# Side-chain swaps in a minibinder for a bacterial Rieske protein

The target is a bacterial Rieske (2Fe-2S) protein: MVSQWIEVADINDFNQSNKKVVRINNDLEVLIIKVKDSFFAVENRCSHDEKPLDSGKIVDEKVIECNYHGARFDITTGKALKMPAVAPINIFKTKVENQKIYILLD

The starting minibinder has 91 residues: QDILKKYSAKEILEMYEKENGDNPAKELLKKLKSGEISEKVYDKQLRAFLRSYGEKLARKAVGPENVEKQRKIAKRIKNALWRYVKKKENQ

Here is the predicted structure of the unmutated complex.
């Protein structure tokens, strides 16, 4: 019933930045990350301390490092890669159609 | 639509493991028992994981557009999973 693709960004939103925060509703904020020609989507909430991830760095083209305590997550799987984080973060599938970026809310 | 009417908390966590290849609640407990993390760190990350999983399951059950119903279901799922995991810690 309920999985759906929603439009969250334009590819041109990333001409000057490799990250964009999108608030889906009061309970869900998603961080869109551009790496080369690909886009990834993760929940903007660190599993370690629930702080936002958007101030973090993209490391090795696959990892977001939390600015607060250095927790690291694989942006393709959501898995925690480095203490202090152990639990994963939610990820969302992405697609690009007609220069628009969509995420799958599932 | 309420997954808790069909499945126990144990079964719900087993579904996560089947879909993802791991069980973060088990990994957190293992690290707590080995001394790698404190009880405070364990509780915080367990709560964060169960909150996130409950929210994902609620989105599947209701859809992202009905935020009030989604929130209610997500909270019920999180609380049920929390009680189960905490009970298992004492066994």

The site is mostly loop. The target's Met83 to Pro88 offer a largely nonpolar surface, next to a polar patch of Glu43, Arg45, His48 and Glu50. Farther along lie Asn25, Asp27, Leu28, Leu105 and Asp106. The binder lays helix 3 across this site, flanked by helices 2 and 4.

Nothing here is measured: the structures are computed, and each change in binding is a model's prediction about the interface. Each variant is compared with the parent sequence, meaning the best design so far. Swaps always name binder residues.

1. Lys56, in helix 3, only grazes the target's Asn90 and Asp106. What verdict would you give Lys56Tyr? Unfavourable; predicted binding goes down. The variant has no reliable placement on the target. A rigid ring may fit poorly here, or the positive charge near Asp106 may be missed.

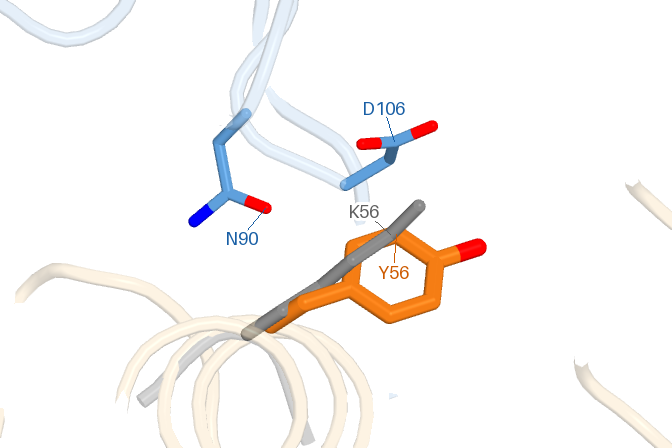
Lys56Tyr beside the target's Asn90 and Asp106, with the old side chain gray, the new one orange and target residues blue. Here and below, any dashes link polar atoms that lie close in one sampled model; the text goes by what most predictions agree on, which may be fewer bonds.

2. In helix 3, Glu55 forms a salt bridge with the target's Arg45 while lying near the like-charged Glu43, and Arg59 rests on the target's Leu28 and Phe92. If we introduce Glu55Leu and Arg59Lys, does predicted binding go down? Yes, it drops sharply, and the model cannot settle on a complex. Leucine cannot keep the salt bridge and lysine lacks arginine's broad, flat tip, so either could be responsible.

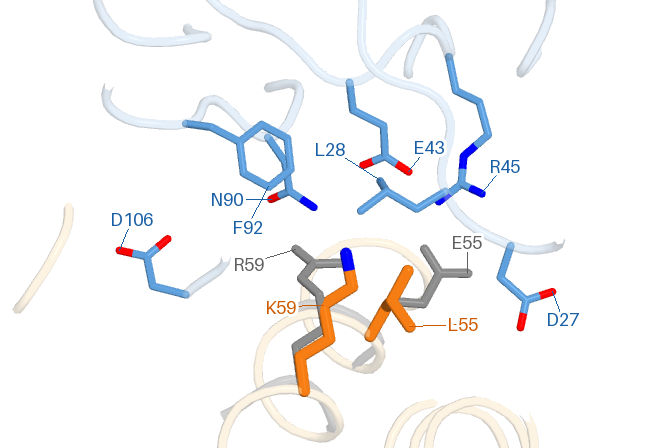
Glu55Leu and Arg59Lys, overlaid on the parent's pose, with the target's Leu28, Glu43, Arg45 and Phe92.

3. Ser52, midway along helix 3, hydrogen-bonds to the target's Arg45 and makes a backbone hydrogen bond to Asn90. Is predicted binding lost with Ser52Lys? Yes, it declines steeply, leaving no dependable binding geometry. A long, positive side chain probably crowds this spot and repels Arg45.

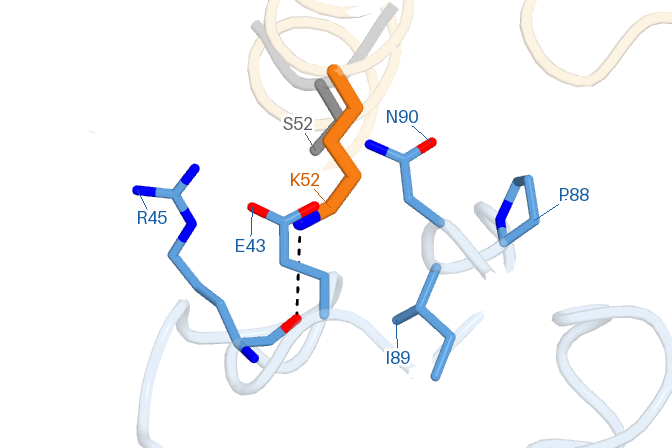
Ser52Lys with the target's Glu43, Arg45 and Asn90.

4. Glu27, in helix 2, brushes the target's Val86. Arg51, in helix 3, lies against the target's Arg45 despite their shared charge and pairs with Glu50. Is the Glu27Lys, Arg51Met variant a stronger binder? No, it is predicted to be much weaker, and its position is uncertain. Losing the Glu50 salt bridge is a plausible cause, though the charge reversal at 27 may contribute.

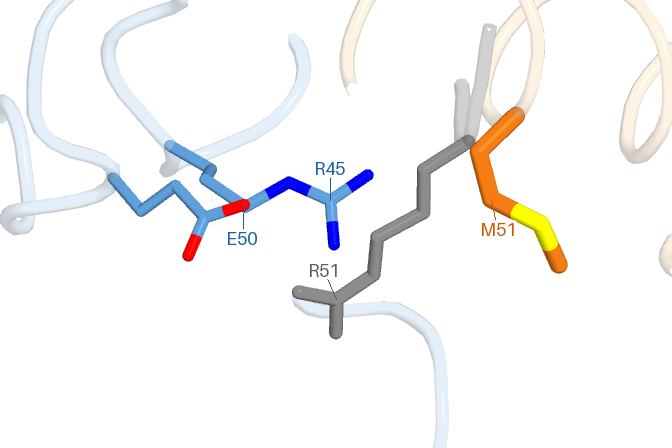
Arg51Met with the target's Arg45 and Glu50.

5. Ala61, in helix 3, has no consistent contact with the target. How would you judge Ala61Leu? Neutral; computed binding is flat, and the parent sequence stays. The leucine just reaches the target's Val2, and binder Glu27 settles against Val86. Position 61 seems too peripheral for extra bulk to matter.

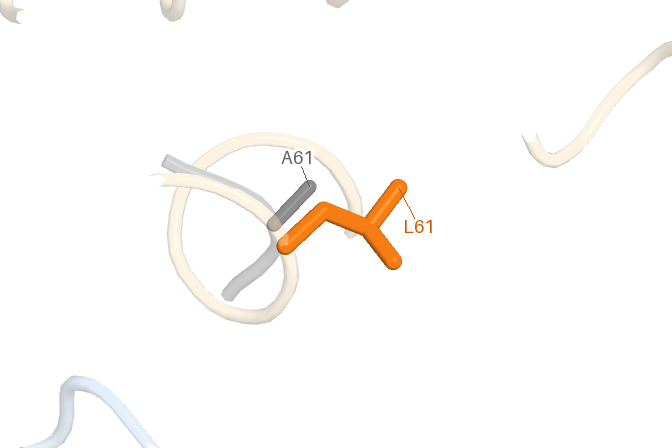
Ala61Leu, with no target residue close enough to be drawn.

6. Pro64, in the loop between helices 3 and 4, touches the target's Gln4 and Leu105. If we introduce Pro64Tyr, does predicted binding fall? No, it rises greatly, and this variant becomes the parent sequence. The tyrosine nestles against the target's Met1, Leu28 and Leu105, with a backbone hydrogen bond to Asn25 and another hydrogen bond to the backbone of Asp106. Binder Arg59 gains a salt bridge with the target's Glu43, although Ser52 loses its bond to Asn90. The ring probably covers nonpolar surface beyond proline's reach while its hydroxyl finds a polar partner.

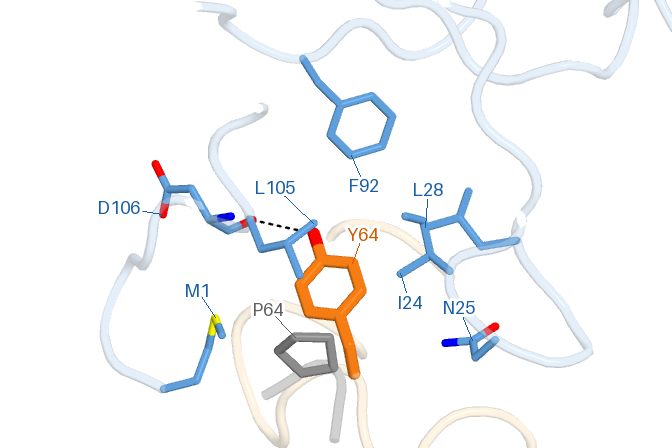
Pro64Tyr among the target's Met1, Ile24, Asn25, Leu28, Leu105 and Asp106.

7. Gly63, in the same loop, skims the target's Met1, and Gln70, in helix 4, hydrogen-bonds to the target's Asn25. Is binding lost with Gly63Ala and Gln70Lys? Yes, the prediction worsens greatly, with no trustworthy docked structure. Alanine may strain a turn that relies on glycine, or lysine may fail to replace the amide's hydrogen bond.

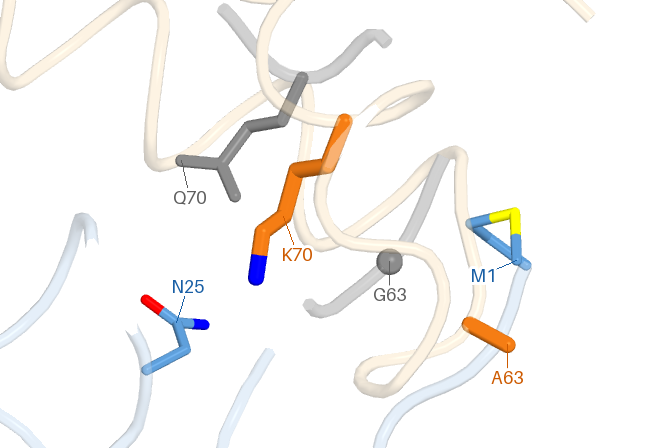
Gly63Ala and Gln70Lys with the target's Met1 and Asn25.

8. Lys60, in helix 3, shares a backbone-to-backbone hydrogen bond with the target's Met1, and Val67, in helix 4, sits against the target's Asn25 and Asp27. Is the Lys60Glu, Val67Ile variant a stronger binder? No, it is modelled as far weaker. Ile67 keeps the same partners, while Glu60 bonds to the backbone of the target's Val2 and lies against Asp106. Binder Tyr64 loses its hold on the target's Leu28 and Asp106, and Arg59 loses its salt bridge. Repulsion between Glu60 and Asp106 could explain the shift, but so could the bulkier isoleucine.

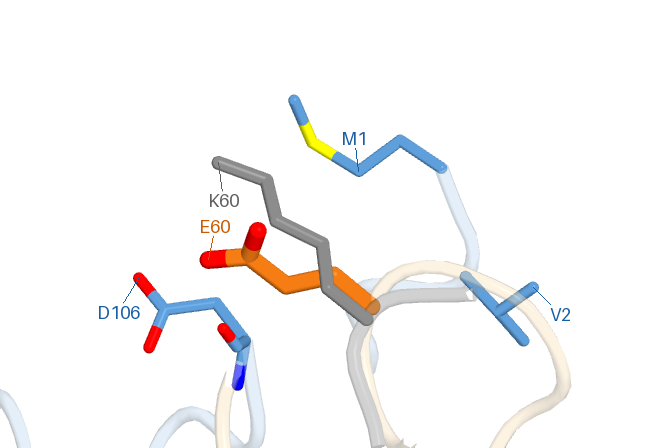
Lys60Glu with the target's Met1, Val2 and Asp106.

9. Lys30, in helix 2, makes no lasting target contact. Gln45, in helix 3, touches the target's His48, Ala85 and Val86 and hydrogen-bonds to the backbone of Pro84 and Val86. What verdict would you give Lys30Glu with Gln45Glu? Favourable; predicted binding goes up, and both swaps enter the parent sequence. Glu45 hydrogen-bonds to the target's His48 and the backbone of Val86 and Ala87, while binder Lys44 gains a bond to the His48 backbone. Glu30 still makes no steady contact. A carboxylate should suit this cluster of hydrogen-bond donors, though this variant alone cannot divide the credit.

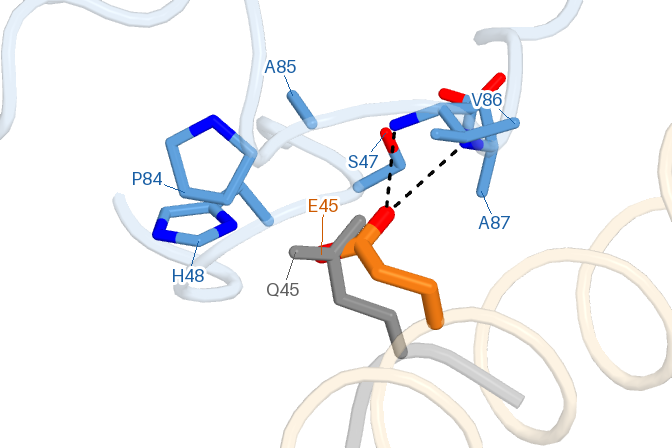
Gln45Glu with the target's His48 and Pro84 to Ala87.

10. Binder Glu27 now leans on the target's Val86, and Ala48, in helix 3, on the target's Ser47. If we introduce Glu27Ile and Ala48Gly, does predicted binding go down? No, it holds steady, and the parent sequence is kept. Ile27 still meets Val86, while Gly48 only grazes Ser47 and Ala87. Both positions may be tolerant, or their effects may cancel.

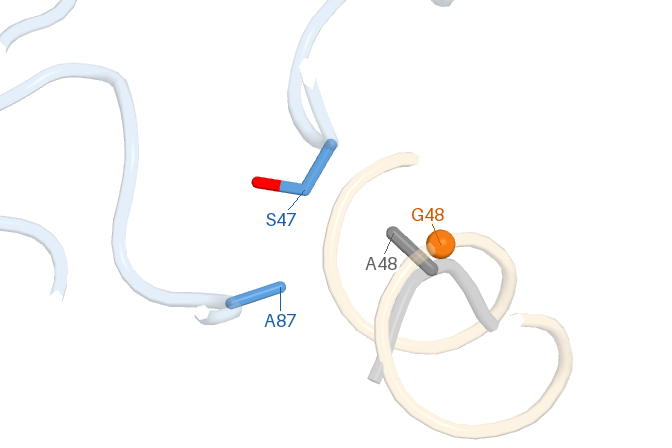
Ala48Gly with the target's Ser47 and Ala87.

11. Arg71, in helix 4, lies against the target's Asp27 and forms a salt bridge with it. Is binding lost with Arg71Tyr? Yes, computed binding declines. The tyrosine finds no steady partner, and a distant salt bridge from binder Asp22 to the target's Lys79 also disappears. A neutral ring probably cannot replace the charge pairing with Asp27.

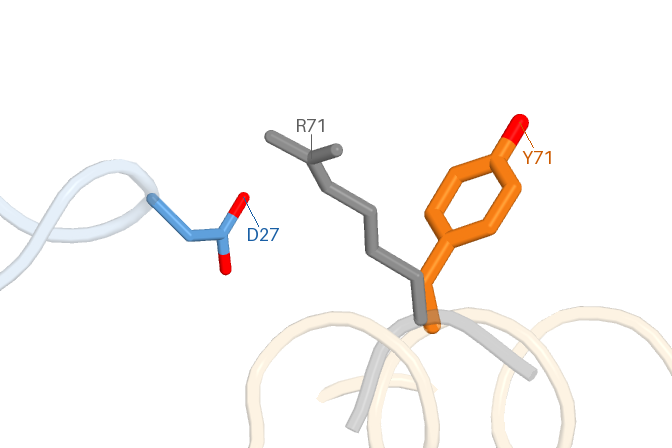
Arg71Tyr with the target's Asp27.

12. The binder's Leu28, in helix 2, presses on the target's Val86. Is the Leu28Gly variant a stronger binder? Yes, it is predicted to be stronger, and it becomes the parent sequence. Glycine hardly reaches Val86, while binder Ser52 regains its hydrogen bond to the target's Arg45. The contacts do not fully explain the gain; removing bulk may let the binder seat more comfortably.

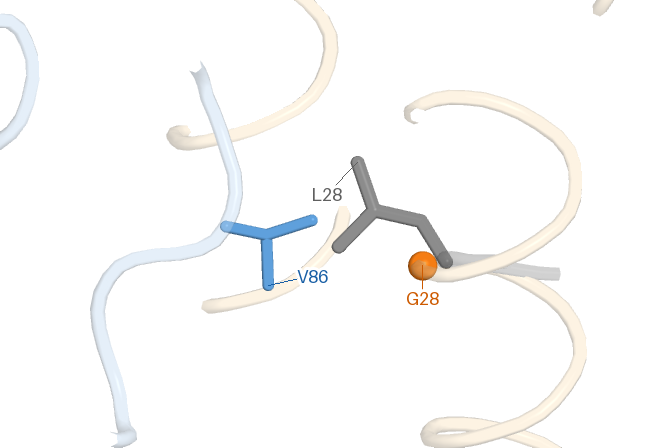
Leu28Gly with the target's Val86.

13. Tyr16, in helix 1, has only a glancing contact with the target's Pro88, and Glu65, in the loop before helix 4, has no steady partner. How would you judge Tyr16Asn with Glu65Pro? Strongly unfavourable; predicted binding plunges, and no reliable complex emerges. Such sparse contacts do not account for this. Losing the ring might loosen the binder's fold, or proline might distort the loop carrying Tyr64.

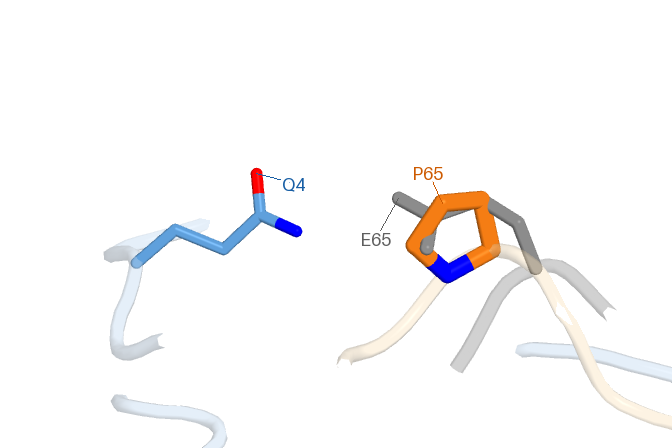
Glu65Pro with the target's Gln4.

14. Binder Gly28 makes only faint contact with the target's Val86. If we introduce Gly28Arg, does predicted binding go down? Yes, it drops a long way. Arginine hydrogen-bonds to the Val86 backbone, but binder Glu45 loses its own bond there. Binder Lys31 and Ala48 also come away from the target's Met83 and Ser47, respectively. With glycine ahead of both leucine and arginine, this position seems to favour minimal bulk.

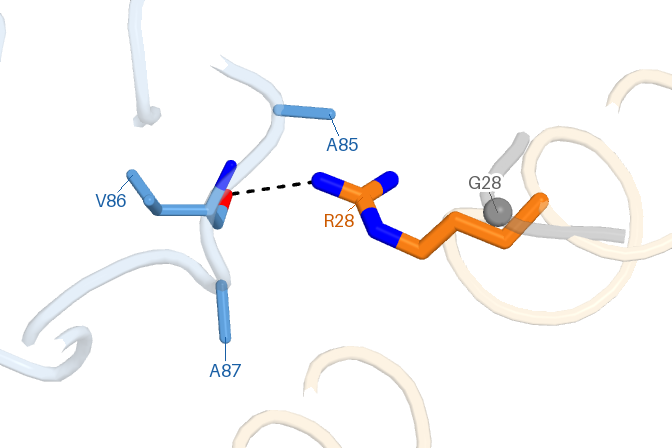
Gly28Arg with the target's Ala85, Val86 and Ala87.

15. Glu36, in the loop after helix 2, rests on the target's Met83. Is binding lost with Glu36Asp? No, it is preserved in the prediction, and the parent sequence stands. Aspartate keeps both the charge and the Met83 contact, so the exact length appears unimportant.

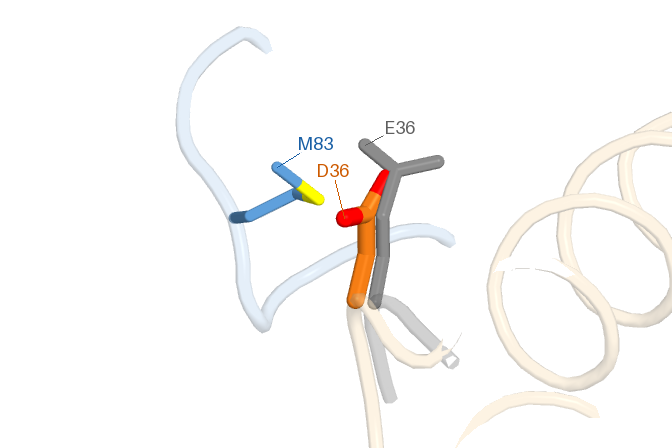
Glu36Asp with the target's Met83.

16. Pro24, in helix 2, sits on the target's Pro88, and Glu55 still pairs with the target's Arg45. Is the Pro24Met, Glu55Ser variant a stronger binder? No, it is expected to be far weaker. Met24 meets the target's Val86 and Ala87 instead, Ser55 has no steady contact, and binder Ser52 loses its bond to Arg45. Both variants lacking Glu55 fare badly, which suggests its salt bridge matters, but each carries a second swap.

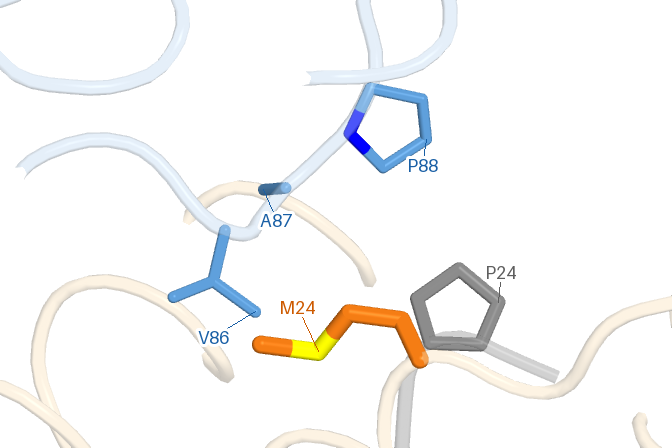
Pro24Met with the target's Val86, Ala87 and Pro88.

17. Binder Glu45 touches the target's Ala85 and Val86 and hydrogen-bonds to His48 and the backbone of Val86 and Ala87. What verdict would you give Glu45Gln? Unfavourable; modelled binding goes down. Glutamine keeps only the packing against Val86, and binder Phe49 loses contact with Ala87. This lone reversal supports a role for Glu45 in variant 9, probably because a carboxylate accepts hydrogen bonds through both oxygens.

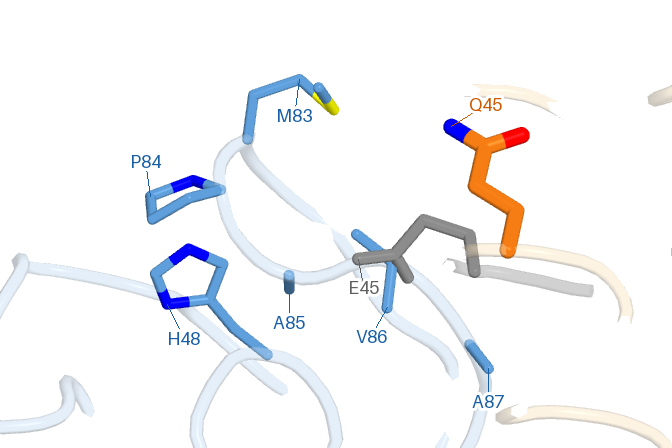
Glu45Gln with the target's His48 and Met83 to Ala87.

18. Arg59 lies on the target's Leu28 and forms a salt bridge with Glu43. If we introduce Arg59Phe, does predicted binding go down? Yes, it falls heavily, and the binder has no dependable placement. Phenylalanine offers nonpolar surface but cannot pair with Glu43. The earlier lysine variant also fared badly, so arginine's shape may matter as well as its charge, although that variant carried another swap.

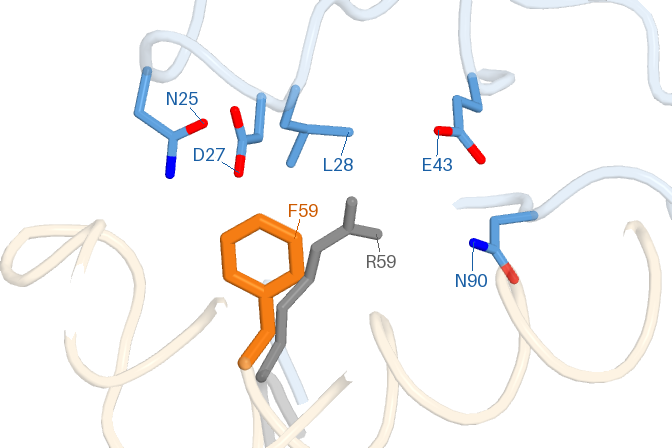
Arg59Phe with the target's Asp27, Leu28 and Glu43.

The best design overall is variant 12, which carries Leu28Gly, Lys30Glu, Gln45Glu and Pro64Tyr. Its interface is modelled with confidence, and its predicted binding is far better than that of the starting design.

Its sequence is: QDILKKYSAKEILEMYEKENGDNPAKEGLEKLKSGEISEKVYDKELRAFLRSYGEKLARKAVGYENVEKQRKIAKRIKNALWRYVKKKENQ

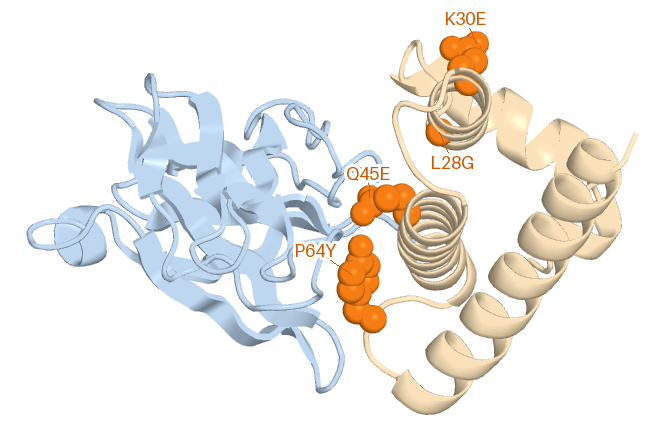
The final complex, with the target pale blue, the binder pale orange and side chains that differ from the start as orange spheres.

For this target, the predictions favour a tyrosine at binder position 64, covering the target's Met1, Ile24, Leu28 and Leu105 while bonding to the Asp106 backbone. At the other end of the site, they favour glutamate at 45, facing the target's His48 and the Val86–Ala87 backbone, with glycine nearby at 28. Binder Pro24 and Phe49 cover the target's Pro88, though neither is swapped alone.

Across the rest of the interface, the predictions favour matched polar partners: arginine at 59 for the target's Glu43, arginine at 71 for Asp27, and a small serine at 52 for Arg45. Binder Arg51 and Glu55, paired with the target's Glu50 and Arg45, also look worth keeping, on evidence from double swaps only. Positions 36 and 61 tolerate the swaps tried.

The predictions argue against bulk at 28, a long positive side chain at 52, and aromatic rings in place of the charged residues at 56, 59 and 71. Less certainly, they also discourage placing an acid at 60 beside the target's Asp106 or disturbing the loop on either side of Tyr64.